Student: The target is an inhibitor I9 domain-containing protein from Cannabis sativa: MAMADENSSSSSIHIIYTEQPPNNEEPKAYHIGILASVLGSEAAAKEALAYSYTNSASGFSAKLTPQQVALLSKDPRVLQVLPNRKMELHSGKNKAIGMLH

The starting binder is a nanobody: QVQLQESGGGLVQPGGSLRLSCAASGSISGIHVVGWYRQAPGKQREPVAISYIDGGTFYAEPVKGRFTISRDNAQNKVYLQMNSLKPEDTAVYYCWLVDRSDFSESWGQGTQVTVSS

Modelled complex:
Amino acid sequence: MAMADENSSSSSIHIIYTEQPPNNEEPKAYHIGILASVLGSEAAAKEALAYSYTNSASGFSAKLTPQQVALLSKDPRVLQVLPNRKMELHSGKNKAIGMLH
Amino acid sequence: QVQLQESGGGLVQPGGSLRLSCAASGSISGIHVVGWYRQAPGKQREPVAISYIDGGTFYAEPVKGRFTISRDNAQNKVYLQMNSLKPEDTAVYYCWLVDRSDFSESWGQGTQVTVSS
């Protein structure tokens, strides 16, 4: 079912680095919580979340509009927001083209 | 265009309390994210407390347990209850609001809080 969404016309994947989760909070739950706090619901957060990173740096990747990126970039829990590097999955191809240099 | 007006600042003795208020007016569709920042003389503006659309909050470490943010979405107002005030809380406090529909941000002109004996 396709639905019209006036707020998401130019979403793209971004990488969000965060502070470490406080008080032994589960990393994925912490990342979903950050997203939900600015997207408005846990359902919206889960839909936007692409991956949750827990190794040496806390962070996640999510599909975000430019306005959502700007808001997260100012959030004190967020250390940095970067656009996702283009993987050469464009046009449905599996070949890694364009990752030169 | 949204205008923010803070009130409730002033001079208070250490250990005292103040309640800051911020009223939003103009072409506001609603509050998405709202908060308080402060700037002490010679320092950078820093976040103090933030209230998110889902009801979550953020508090800076120096104010946890002493300050409480609240919001009234129906009246487009936000409050900061400041208890157990300390001299290091002396700063200009700014209201900051992100509009619900277009995510535009607005800043108030600031209200001075001075904690001194």

With each chain numbered sequentially, how does the binder sit?

Tutor: All structures and binding outcomes here are computer predictions, not measurements. The binder's CDR2 loop lies against two stretches of the target, Ala36 to Val38 and Asp75 to Arg77, with binder Tyr52 reaching both. From CDR1, His32 hydrogen-bonds to the backbone of target Val38. From CDR3, Phe103 rests on the target helix bearing Gln67, Gln68 and Leu71, while Glu105 forms a salt bridge with target Lys74.

Student: The first step swaps binder His32 to Tyr, Asp102 to Thr and Glu105 to Asp. Is predicted binding up, down or flat?

Tutor: Up, and this becomes the baseline. Tyr32 keeps the hydrogen bond to target Val38 and adds packing on Leu71. The shorter Asp105 still pairs with target Lys74, while Thr102 gives up a faint touch on Gln67. Binder Ile53 and Asp54 lose their hydrogen bonds to target Ser37. The added packing may help, but no single swap can take the credit.

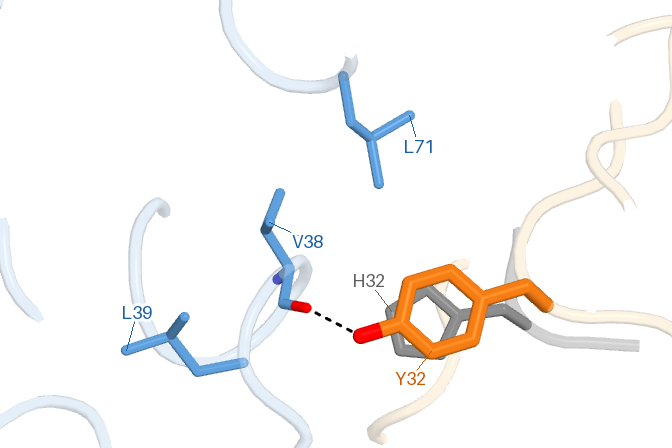
His32 to Tyr near target Val38, Leu39 and Leu71, with the old side chain gray, the new one orange and target residues blue. The close-ups each come from a single predicted structure, whose polar contacts are dashed; the text counts only contacts that most of the models share.

Student: Is binder Ile53 to Leu predicted to improve on the baseline?

Tutor: No, it is a large step backward. In CDR2, Ile53 grazes target Ser37, Val38 and Gly40; Leu grazes only Ser37, and the binder shifts position. Such light contacts hardly explain the loss, though moving the side chain's branch point may disturb the loop.

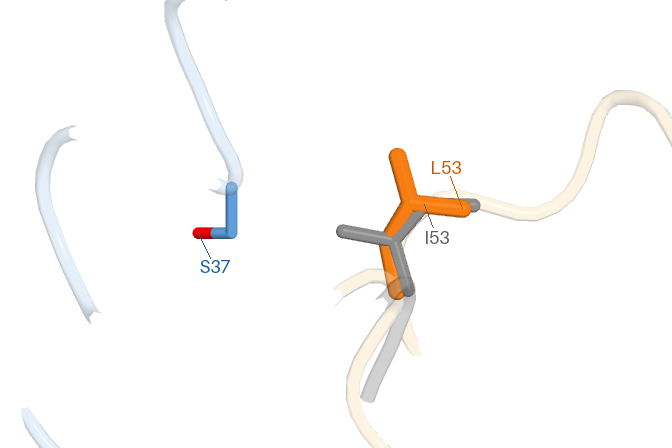
Ile53 to Leu near target Ser37, with the old binder laid onto the new pose.

Student: For binder Tyr52 to Phe, Gly56 to Tyr and Phe58 to Arg, is the prediction beneficial, detrimental or neutral?

Tutor: Strongly detrimental, with no reliable placement of the binder. Tyr52 hydrogen-bonds to target Asp75 and Arg77 in the baseline, and Phe lacks the hydroxyl for that. Arg58 replaces a ring lying on target Pro76 and Arg77, while Tyr56 adds bulk where there is no steady contact. Any of these CDR2 swaps could contribute.

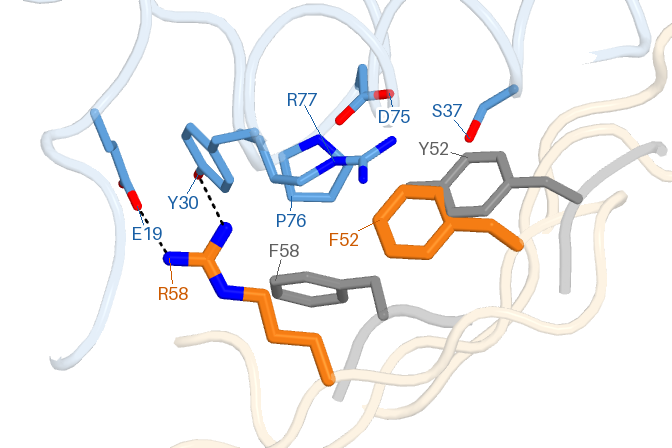
Tyr52 to Phe and Phe58 to Arg near target Asp75, Pro76 and Arg77.

Student: Do binder Asp54 to Lys, Phe58 to Trp and Trp96 to Val improve predicted recognition?

Tutor: No, it worsens sharply, and no dependable pose emerges. The swaps reverse a charge beside target Ala36, Ser37 and Gly40, enlarge the ring on Pro76, and shrink a CDR3 side chain that covers Leu71. Their effects can't be separated.

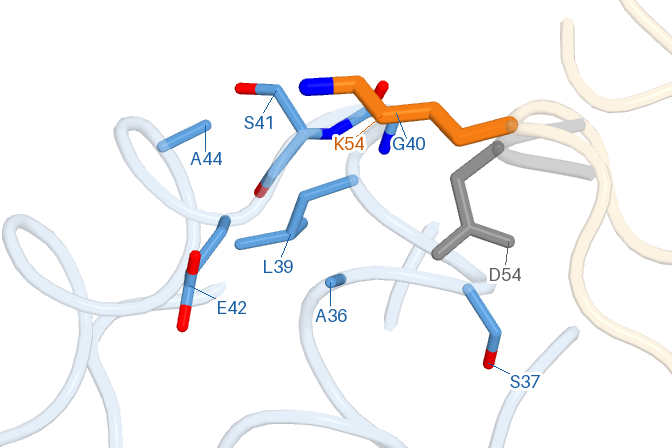
Asp54 to Lys near target Ala36, Ser37 and Gly40, overlaid on the baseline pose.

Student: Do binder Tyr52 to Asp, Phe58 to Val and Val98 to Ile damage predicted binding?

Tutor: They do, severely, leaving the placement uncertain. Two aromatic rings vanish from the target's Asp75 to Arg77 loop, and Asp52 could bring negative charge near Asp75. Val98, in CDR3, only brushes target Leu71 in the baseline, so the lost rings are the likelier cause.

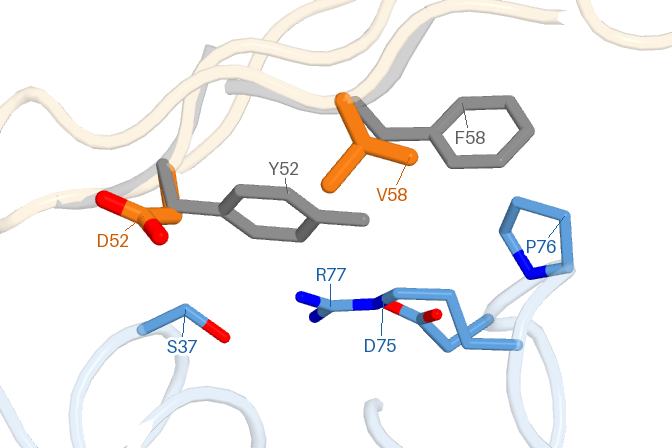
Tyr52 to Asp and Phe58 to Val near target Asp75, Pro76 and Arg77, overlaid on the baseline pose.

Student: With binder Tyr52 to Phe alone, is predicted binding up, down or flat?

Tutor: Far down, without a trustworthy pose. Only the hydroxyl is removed, which suggests that its hydrogen bonds to target Asp75 and Arg77 anchor the interface.

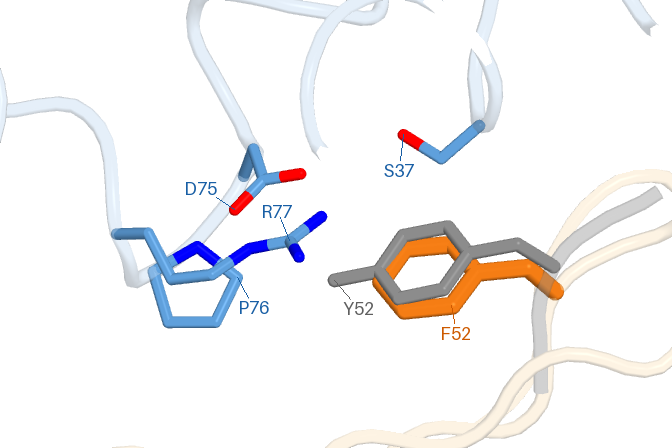
Tyr52 to Phe near target Ser37, Asp75, Pro76 and Arg77.

Student: Would binder Tyr32 to Arg be a predicted improvement on the baseline?

Tutor: Yes, an improvement, and it becomes the new baseline. Arg32 gives up packing on target Leu71 but hydrogen-bonds to the backbone of both Val38 and Leu39. Its long side chain carries several donors, which plausibly suit exposed carbonyls at a helix end. Binder Ile53 regains its backbone bond with target Ser37, and both it and Tyr52 now press on Val38, although Phe58 loses touch with Arg77.

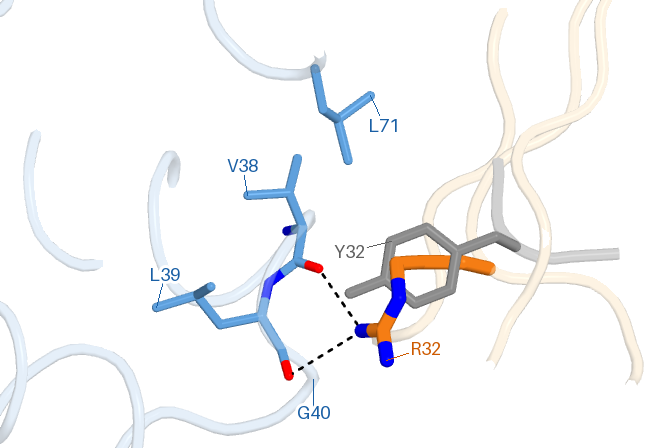
Tyr32 to Arg near target Val38, Leu39 and Leu71.

Student: Which predicted label fits binder Arg32 to Tyr, Gly56 to Tyr and Val98 to Leu: beneficial, detrimental or neutral?

Tutor: Detrimental, by a wide margin. Tyr56 gains packing on target Ser37 and Arg77, and Leu98 keeps contact with Leu71, but the binder shifts. Position 32 loses its bond to target Leu39, and binder Ile53 loses its hold on Ser37 and Val38. Undoing Arg32 probably accounts for part of the drop.

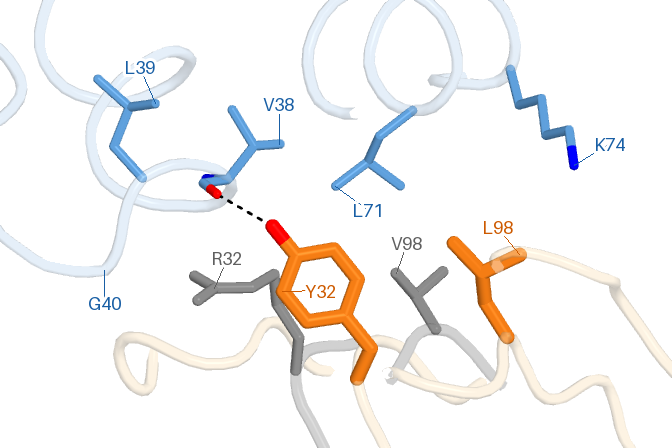
Arg32 to Tyr and Val98 to Leu near target Val38, Leu39 and Leu71.

Student: Is recognition expected to improve with binder Tyr52 to Phe, Ile53 to Glu and Asp105 to Glu?

Tutor: No, it is much worse, with no convincing pose. Glu105 pairs with target Lys74 in the starting design, so it is the least suspect. Glu53 puts charge where Ile meets the nonpolar target Val38, and losing the Tyr52 hydroxyl could suffice by itself.

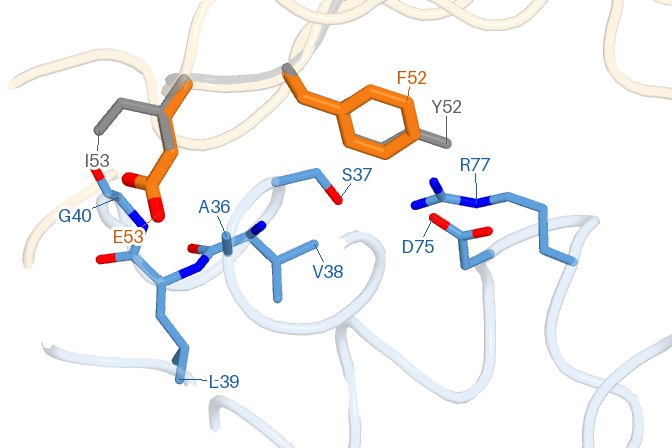
Tyr52 to Phe and Ile53 to Glu near target Val38, Asp75 and Arg77, overlaid on the baseline pose.

Student: Is binding predicted to suffer from binder Ile50 to Val, Phe58 to Leu and Thr102 to Asn?

Tutor: It is, badly, and the binder finds no clear position. Ile50 and Phe58 both lie on target Pro76, so trimming them may leave its ring poorly covered. Thr102 merely skims target Gln67.

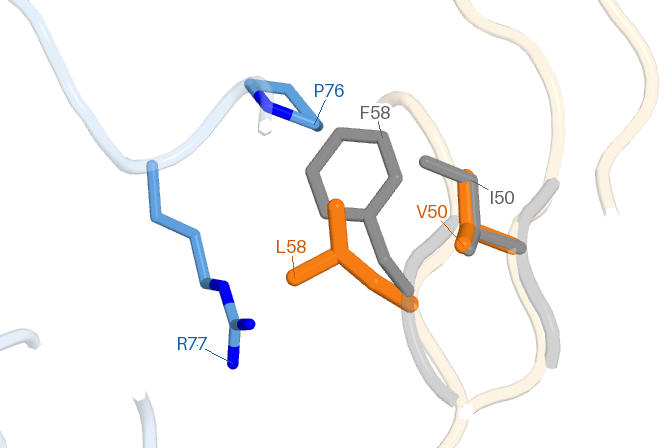
Phe58 to Leu and Ile50 to Val near target Pro76 and Arg77, overlaid on the baseline pose.

Student: Take binder Tyr52 to Phe alone, now with Arg32 present. Is the prediction up, down or flat?

Tutor: Steeply down, again with no reliable pose. Arg32's extra backbone bond apparently cannot make up for losing the links to target Asp75 and Arg77.

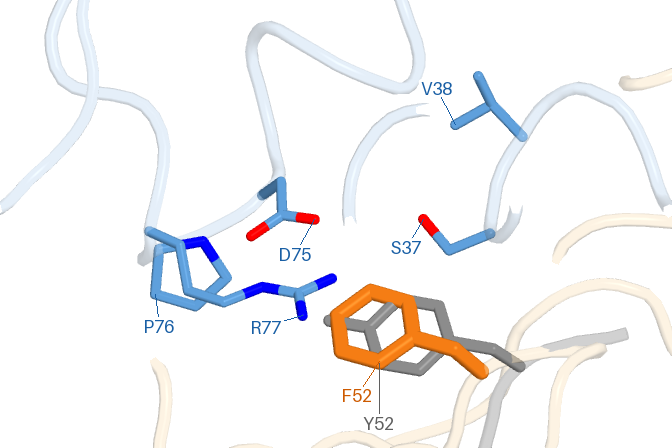
Tyr52 to Phe near target Val38, Asp75 and Arg77.

Student: Are binder Tyr52 to His, Ile53 to Val and Phe58 to Leu predicted to beat the baseline?

Tutor: No, they fall far behind, and the pose is unresolved. His can hydrogen-bond, but may be too short to reach target Asp75 and Arg77 as Tyr does. The other swaps shrink side chains on target Val38 and Pro76, so the blame may be shared.

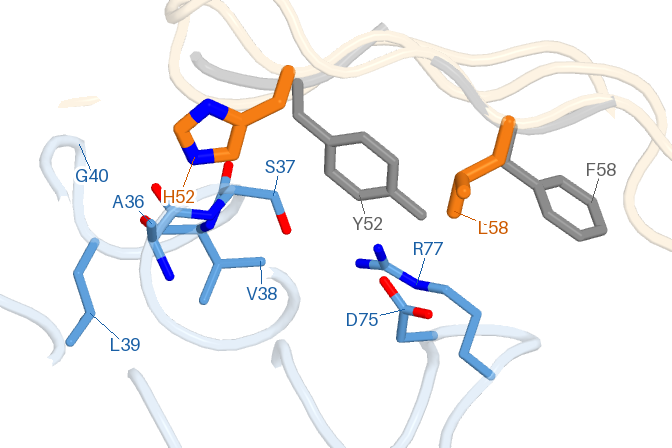
Tyr52 to His and Phe58 to Leu near target Ser37, Asp75 and Arg77, overlaid on the baseline pose.

Student: Are binder Tyr52 to Arg, Ile53 to Val and Val98 to Thr predicted to be beneficial, detrimental or neutral?

Tutor: Highly detrimental, with no credible placement. Arg52 might pair with target Asp75, but it lacks Tyr's ring and could repel Arg77. Val53 offers target Val38 less surface, and Thr98 puts a polar group by Leu71. None is tested separately.

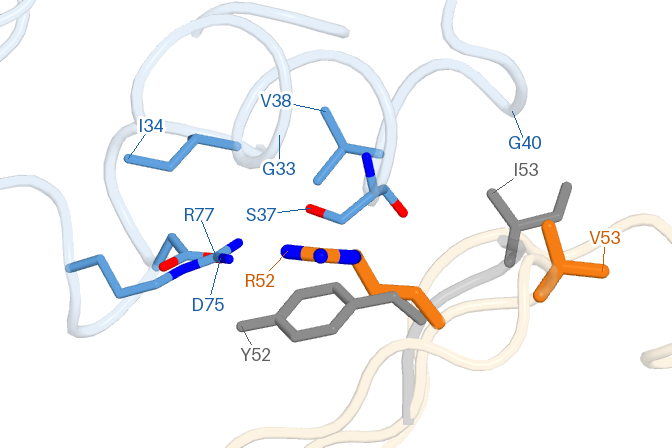
Tyr52 to Arg and Ile53 to Val near target Val38, Asp75 and Arg77, overlaid on the baseline pose.

Student: Does binder Phe58 to Met give better predicted recognition?

Tutor: No, far worse. Met still rests on target Pro76, so the contacts alone don't explain it. A flat aromatic ring may fit against proline better than a flexible chain does.

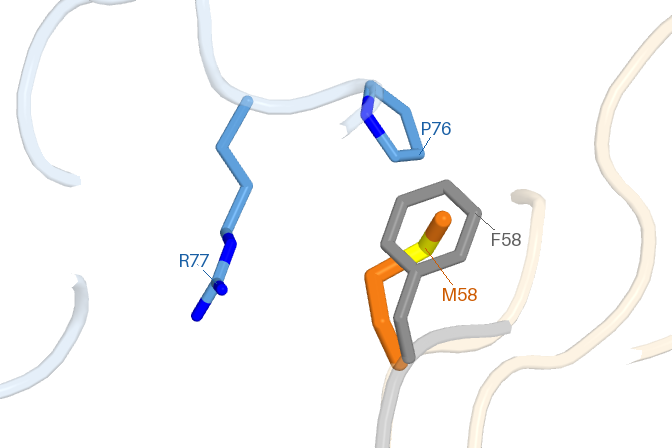
Phe58 to Met near target Pro76 and Arg77.

Student: Do binder Arg32 to Leu, Val98 to Leu and Asp105 to Gln harm predicted binding?

Tutor: They do, greatly, and the pose becomes doubtful. Leu32's side chain cannot hydrogen-bond to target Val38 or Leu39, neutral Gln105 cannot form a salt bridge with Lys74, and Leu98 adds bulk by Leu71. Either polar loss could matter.

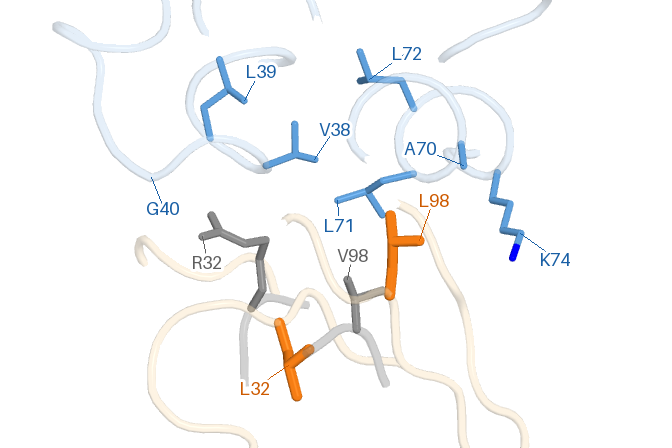
Arg32 to Leu and Val98 to Leu near target Val38, Leu39 and Leu71, overlaid on the baseline pose.

Student: After binder Tyr52 to Asn, Ile53 to Ser and Asp54 to Ala, is predicted binding up, down or flat?

Tutor: A long way down, with no settled pose. Three neighbors shrink together, probably stripping packing from target Ala36 to Val38 and leaving Asp75 and Arg77 out of reach.

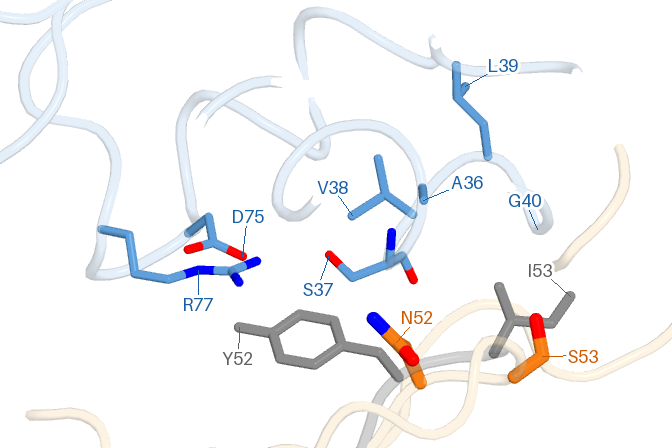
Tyr52 to Asn and Ile53 to Ser near target Ser37, Val38, Asp75 and Arg77, overlaid on the baseline pose.

Student: Is binder Phe58 to Arg alone a predicted advance on the baseline?

Tutor: No, a major setback. Arg58 gains a salt bridge with target Glu19, but leaves Pro76 and lies against the like-charged Arg77. Binder Asp54 also loses contact with target Ala36. As with Met, the missing ring may be the cost, here perhaps compounded by repulsion.

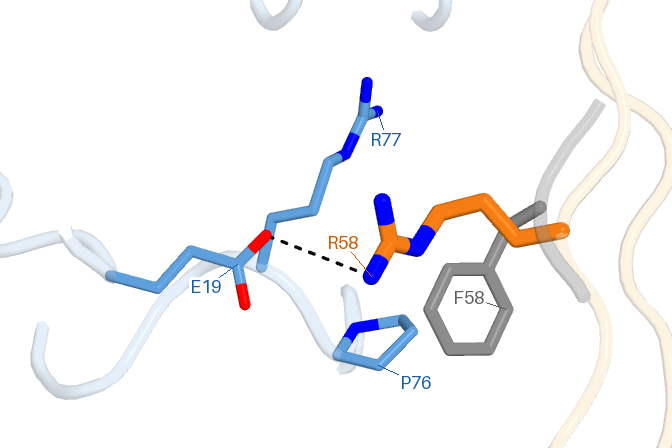
Phe58 to Arg near target Glu19, Pro76 and Arg77.

Student: And binder Asp105 to Gln alone: beneficial, detrimental or neutral in the predictions?

Tutor: Very detrimental, leaving no dependable pose. Both Asp and Glu form the salt bridge with target Lys74, whereas Gln is Glu's uncharged counterpart. That points to the negative charge as what this position needs.

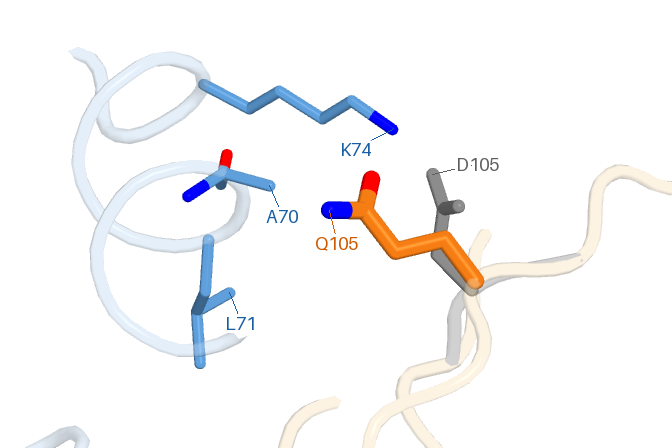
Asp105 to Gln near target Leu71 and Lys74, overlaid on the baseline pose.

Student: Which design comes out best overall?

Tutor: The baseline carrying Arg32, Thr102 and Asp105: QVQLQESGGGLVQPGGSLRLSCAASGSISGIRVVGWYRQAPGKQREPVAISYIDGGTFYAEPVKGRFTISRDNAQNKVYLQMNSLKPEDTAVYYCWLVDRSTFSDSWGQGTQVTVSS

Its predicted binding is far better than the starting design's, though its modelled interface is only moderately confident.

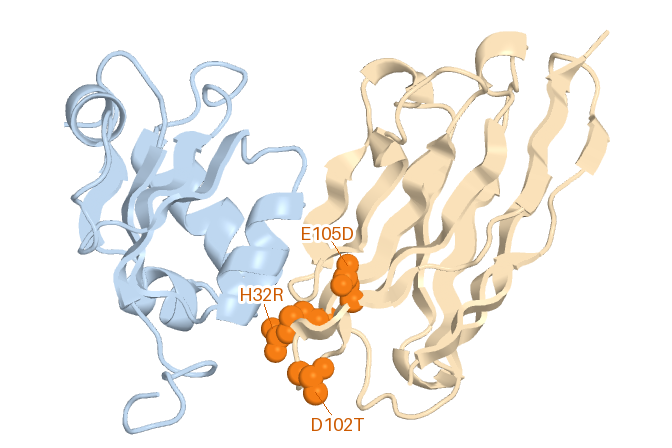
The final complex, with the target pale blue, the binder pale orange and side chains that differ from the start as orange spheres.

Student: So what does this target want from a binder?

Tutor: The predictions favor a binder with Tyr52, whose hydroxyl links target Asp75 and Arg77; Phe58 against Pro76; and an acidic residue at 105 facing Lys74. They favor Arg32 for the backbone of target Val38 and Leu39, with Ile53 alongside on Ser37 and Val38. Nonpolar side chains complete the interface: binder Val33, Trp96, Val98 and Phe103 around target Leu71, and Pro47 and Ile50 on Pro76, though none of these is tested alone.

They disfavor removing the hydroxyl at binder position 52, the ring at 58 or the charge at 105. Even swaps that look mild, such as Ile53 to Leu, can carry a large predicted cost.